Designing a minibinder against acylphosphatase

The target is acylphosphatase, a small enzyme that hydrolyzes acyl phosphates.

Target sequence: MYMRKRAHVLISGRVQGVWFRVNTKDRAQQLGVKGWVRNTPDGKVEALFEGEEEGVKQMIEWCREGPPLAKVSEVKVKWEEPENDFKGFSIRY

Starting binder, 63 residues: SLDDAVRLARESMGNGLRIMRNPKSSEAAKAIAARMYRLFARKEAIYAPLNRPEHGLPPNADQ

A model of the two together, with the target as the first chain:
């Protein structure tokens, strides 16, 4: 039985201006994970991942590495109750 | 939306130029940046004309 999970993620480090959002969207689409990603005004990347548990866990683990030019220093994860209200994965501004 | 796609393309091109022009960037970083710049330049060239209002706000309307 597949378990749906929702994770609110905040990524710190040298993470803006390195195509983090683009790479997050591509990976989420590959894993069937829905939600969104955005740059925050204080220089972080914020994301919401919702989908099957394994896919969400893989997204979180990928965020700890990030794209080739990123230097991730911290990934904070808050698990939330799934609402299943996303149709895809989007970049927010 | 198409407006969001144009914004992303222009932002991605800018980040690419910044990295290519930084003397501290490695050759690998410059190669990645050049590829990303070319990709998003193609996207911008396709999307921006489609996104413009017919009765025209000037180009800065998408700022």
């Amino acid at each position: 039985m597949y378990m749906r999970k929702r994770a609110h993620v905040l990524i710190s480090g040298r993470v803006q201006g390195v195509w983090f959002r683009v790479n997050t969207k591509d990976r989420a689409q590959q894993l069937g994970v829905k939600g969104w990603v955005r740059n925050t005004p204080d220089g972080k990347v914020e994301a919401l991942f919702e989908g099957e548990e394994e896919g969400v866990k893989q997204m979180i683990e990928w965020c700890r590495e990030g794209p080739p030019l990123a230097k991730v220093s911290e990934v904070k994860v808050k698990w939330e109750e799934p609402e299943n209200d996303f149709k895809g994965f989007s970049i927010r501004y | 939306s198409l407006d969001d796609a144009v914004r992303l393309a222009r932002e991605s091109m800018g980040n690419g130029l910044r990295i290519m022009r930084n003397p501290k960037s490695s050759e690998a970083a410059k190669a990645i940046a050049a590829r990303m710049y070319r990709l998003f330049a193609r996207k911008e060239a396709i999307y921006a004309p489609l996104n413009r209002p017919e009765h025209g706000l000037p180009p800065n309307a998408d700022q």

The site on the target combines helical residues R21 and V22, strand residue I91, and loop residues G17, W19, P68, L69 and Y93. The binder meets it with two helices. All structures and binding outcomes here are computed, not measured.

Each mutant is built on and compared with the reference, the best design so far, which is initially the starting binder. Below, target residues are labeled as such, and all others belong to the binder.

Mutant 1. R7K+N15R has greatly diminished predicted affinity versus the reference. On helix 1, R7 lies against target Y93 and N15 against target G17 and W19, but the mutant cannot be placed reliably. Lysine lacks arginine's flat guanidinium group, and arginine may be too long for position 15; either could be responsible.

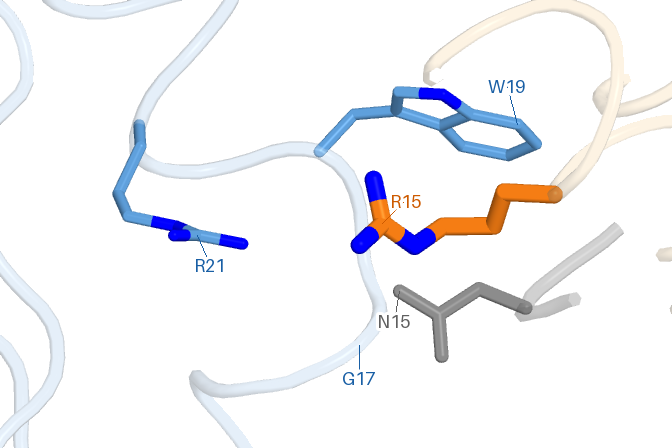
N15R beside target G17, W19 and R21, with the old side chain in gray, the new one in orange and target residues in blue. Each close-up shows one of several predicted models, with close polar atoms joined by dashes; some don't hold up in repeat predictions, and the text doesn't count them.

Mutant 2. As far as predicted binding goes, R35K+N51Q is beneficial. Neither position 35 on helix 2 nor position 51 in a loop touches the target consistently, before or after, so the contacts do not explain the gain. Both conservative mutations enter the reference.

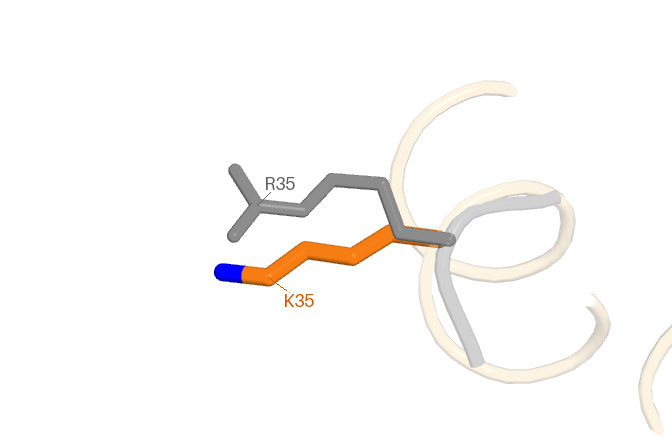
R35K, with no target residue near enough to draw.

Mutant 3. Engineered into the reference, E11D+I32V is predicted to loosen binding sharply. E11 on helix 1 forms a salt bridge with target R21, and I32 on helix 2 rests on target P68 and L69. With each side chain one carbon shorter, no dependable bound arrangement emerges, suggesting that reach matters at one or both positions.

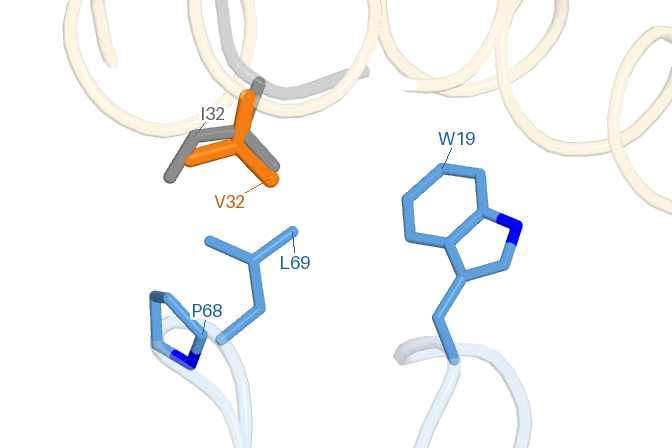
I32V with target W19, P68 and L69.

Mutant 4. With M36Q+F40V, expected affinity falls far below that of the reference. These helix 2 residues normally cover target W19 and V22, respectively, whereas the mutant's placement is uncertain. Glutamine is more polar than methionine and valine much smaller than phenylalanine, so lost hydrophobic packing is a plausible cause.

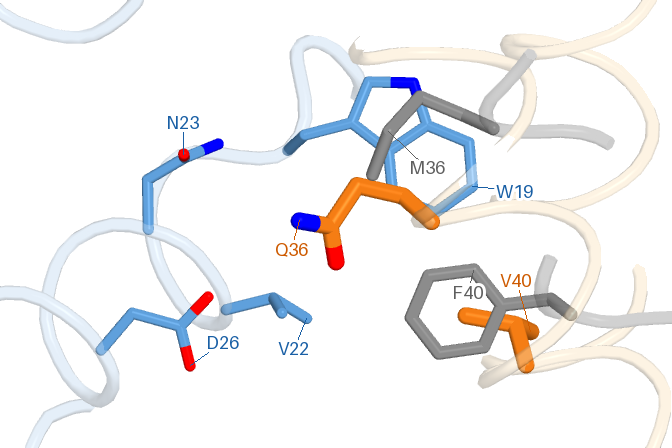
M36Q+F40V with target W19, V22, N23 and D26.

Mutant 5. For modeled binding, N15S+A29M is strongly detrimental. S15 keeps the contact with target W19 but loses target G17, while M29 on helix 2 settles against target L69, which alanine only grazes. An added contact evidently guarantees nothing, though the two mutations' effects cannot be separated.

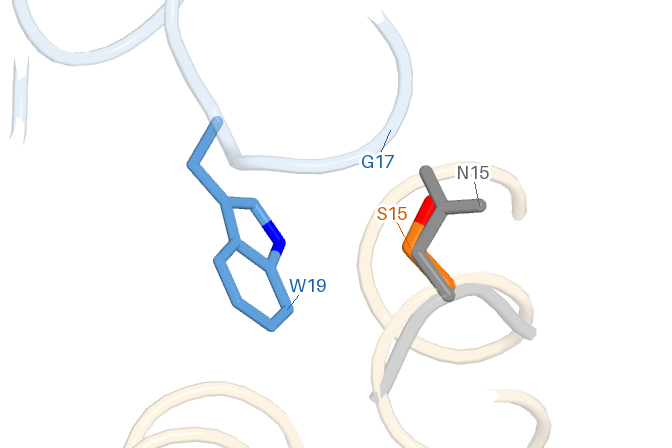
N15S with target G17 and W19.

Mutant 6. Introducing R7H loosens predicted binding. Histidine still lies against target Y93, as arginine does, but the backbone hydrogen bond between neighboring L8 and that tyrosine disappears. Arginine may help hold the tyrosine where this bond can form.

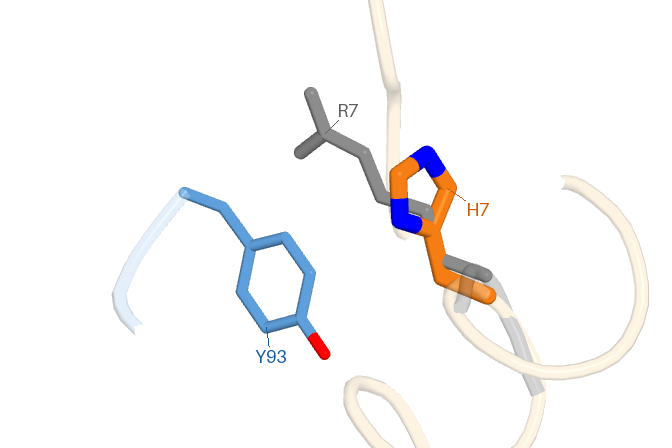
R7H beside target Y93.

Mutant 7. R7M leaves computed affinity diminished versus the reference. Methionine keeps the contact with target Y93, and L8 gains packing there, but two backbone hydrogen bonds are lost: L8 to target Y93 and S12 to target W19. Nonpolar contact seems a poor substitute for them.

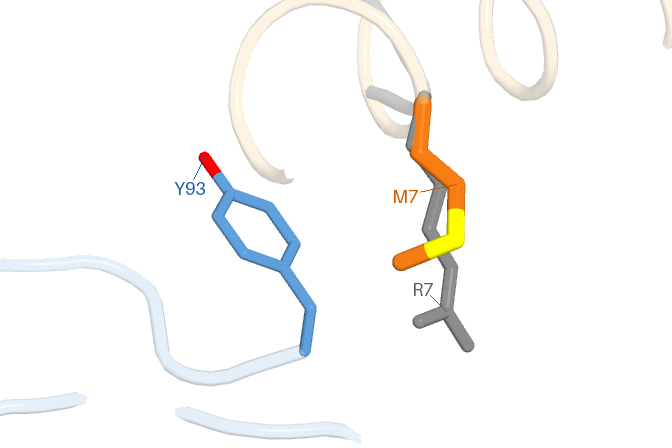
R7M beside target Y93.

Mutant 8. As far as binding the target goes, A28R+P58G is predicted to be beneficial. A28 on helix 2 has no lasting target contact, while the longer arginine just brushes target P68. Loop position 58 makes no steady contact in either form. So light a touch hardly explains the gain, and neither mutation can take sole credit. Both are carried forward.

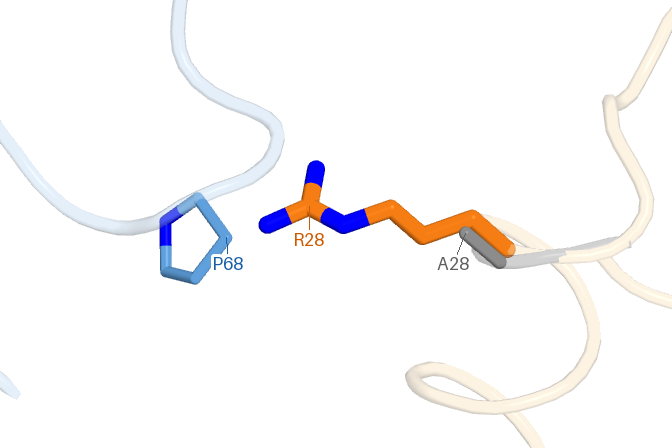
A28R near target P68.

Mutant 9. Built into the reference, D4N+R7F greatly weakens predicted binding. Both helix 1 positions still touch target Y93, yet L8 loses its backbone hydrogen bond to it. The packing of A29 against target L69, present in the current reference, also goes. Losses on both helices suggest a shift in how the binder sits.

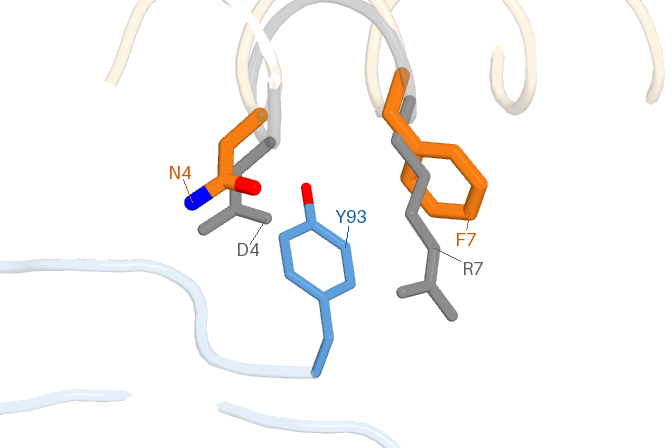
D4N+R7F with target Y93.

Mutant 10. With E11K+I32E, modeled affinity is severely diminished. No reliable complex is found. Lysine puts a positive charge where E11 pairs with the positive target R21, and glutamate puts a negative one where I32 meets the nonpolar target P68 and L69. Either mismatch could account for the result.

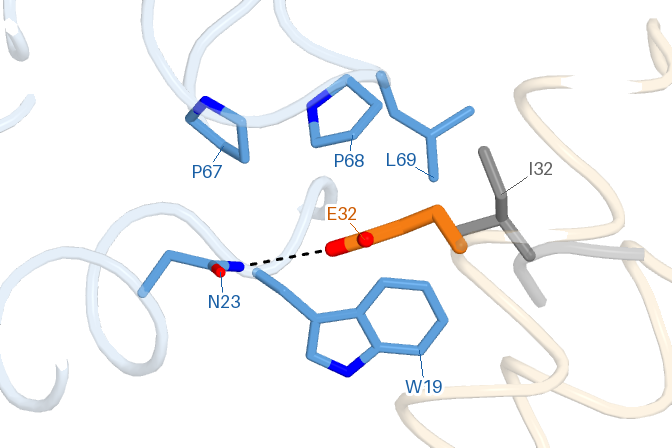
I32E with target W19, N23, P67, P68 and L69.

Mutant 11. R7H, now on the reference containing A28R+P58G, is again detrimental to predicted binding. Contact with target Y93 survives, and the L8 backbone hydrogen bond to it is lost as before. The same pattern in two backgrounds supports the idea that R7 helps maintain that bond.

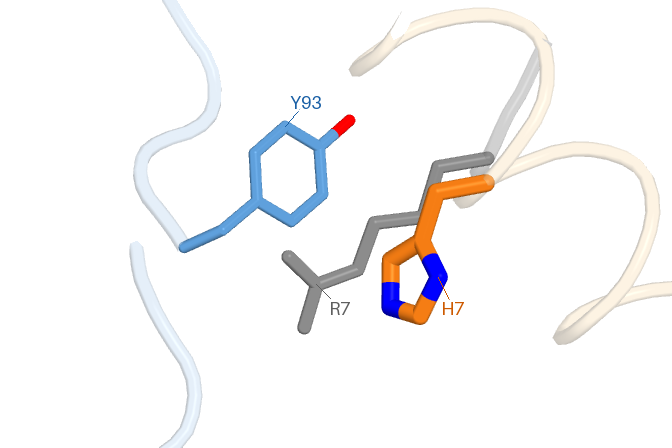
R7H next to target Y93.

Mutant 12. Engineered into the reference, N15P is expected to loosen binding greatly. Proline retains asparagine's contacts with target G17 and W19, but A29 no longer sits snugly against target L69. Proline lacks the backbone amide hydrogen that helices rely on, so it may distort helix 1 and disturb the fit elsewhere.

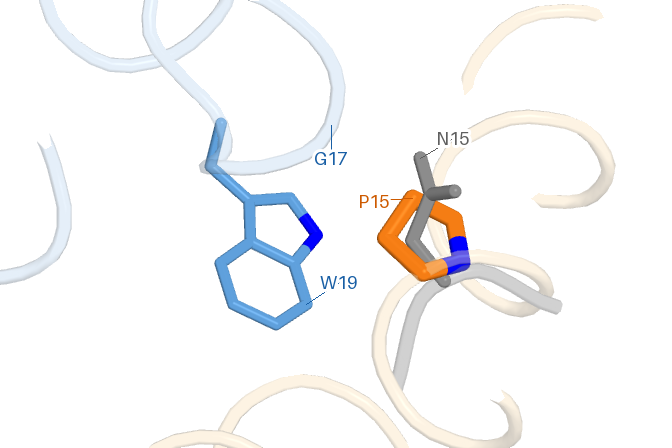
N15P with target G17 and W19.

Mutant 13. G16F+M36Y has far lower predicted affinity than the reference. G16 on helix 1 only skims target W19, while M36 presses against it. With two bulky rings in their place, the binder finds no convincing position, possibly because the space around the tryptophan is overcrowded.

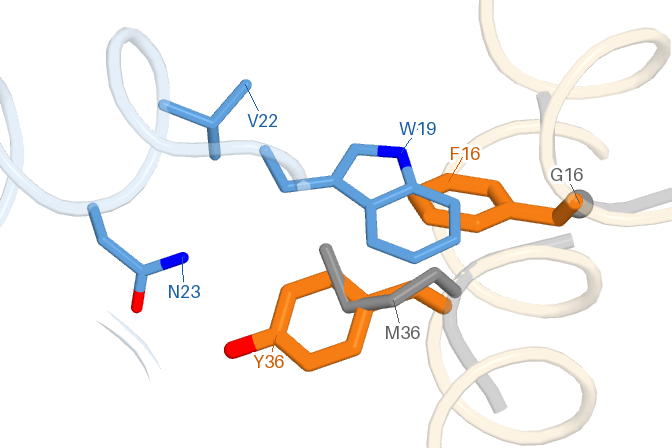
G16F+M36Y laid onto the reference's pose, with target W19, V22 and N23.

Mutant 14. For computed binding, R7I+A29G is highly detrimental. Packing dwindles to a glancing touch both at position 7, against target Y93, and at position 29, against target L69. D4 gains a backbone hydrogen bond to target Y93, but L8 loses its own. Both replacements probably offer too little reach.

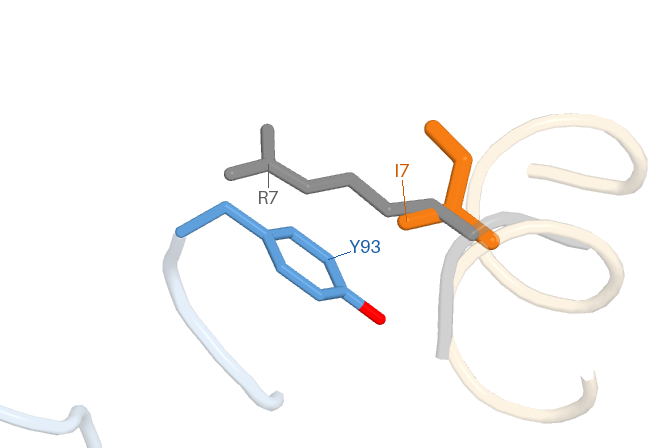
R7I beside target Y93.

Mutant 15. Introduced into the reference, D4V tightens predicted binding. Valine lies against target Y93, as aspartate does, and E11 gains a hydrogen bond to that tyrosine. A nonpolar side chain may suit the aromatic ring better than a carboxylate and help settle it near E11. D4V joins the reference.

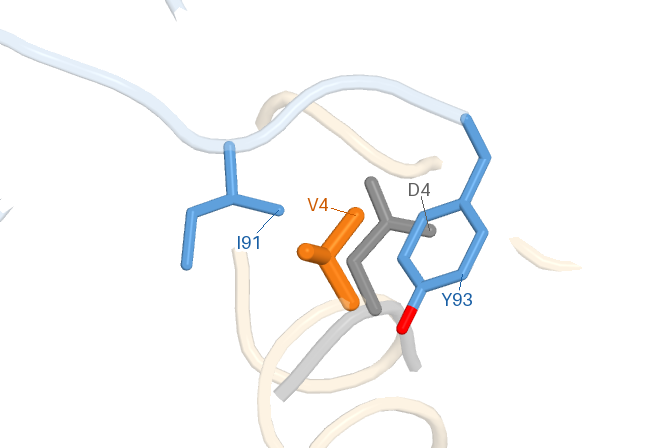
D4V with target I91 and Y93.

Mutant 16. With R7H+S12Q, expected affinity drops steeply. In the reference, R7 contacts target Y93 and S12 on helix 1 makes a backbone hydrogen bond to target W19; the mutant has no well-defined binding mode. R7H alone costs less in earlier backgrounds, so the larger glutamine probably adds a penalty, perhaps through crowding.

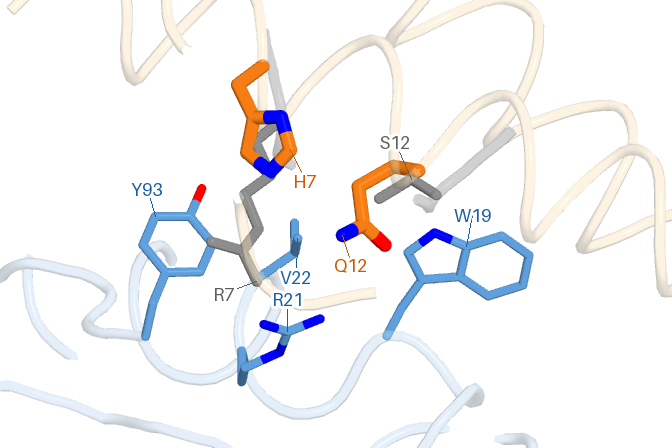
R7H+S12Q with target W19, R21, V22 and Y93.

The best design overall is mutant 15, which carries D4V+A28R+R35K+N51Q+P58G. It is predicted to bind far better than the starting binder, and its interface is modeled with confidence.

Final sequence: SLDVAVRLARESMGNGLRIMRNPKSSERAKAIAAKMYRLFARKEAIYAPLQRPEHGLGPNADQ

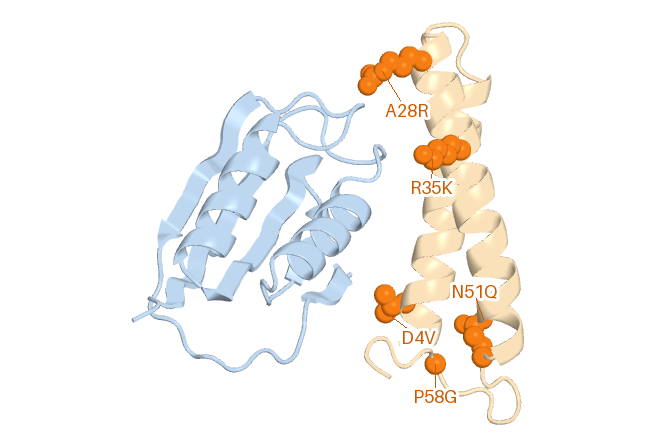
The final complex, with the target in pale blue, the binder in pale orange and the side chains that differ from the start as orange spheres.

On helix 1, the predictions favor surrounding target Y93 with a nonpolar valine at 4, arginine at 7, leucine at 8 and glutamate at 11. L8 also covers target V22 and I91, while E11 pairs with target R21. Around target G17 and W19, they favor keeping small residues at 12 and 16 and asparagine at 15. R18 hydrogen bonds to the backbone of target G17 and I19 rests on target W19, though these two, like L8, are never varied.

On helix 2, the predictions favor nonpolar side chains: A29 against target L69, I32 against target P68 and L69, M36 against target W19 and F40 against target V22. Single mutations argue against histidine or methionine at 7 and proline at 15. Less certainly, because the evidence comes from pairs, the predictions also favor avoiding a shorter or positive residue at 11, a smaller or charged one at 32, added bulk around target W19, and reduced hydrophobic surface at 36 and 40.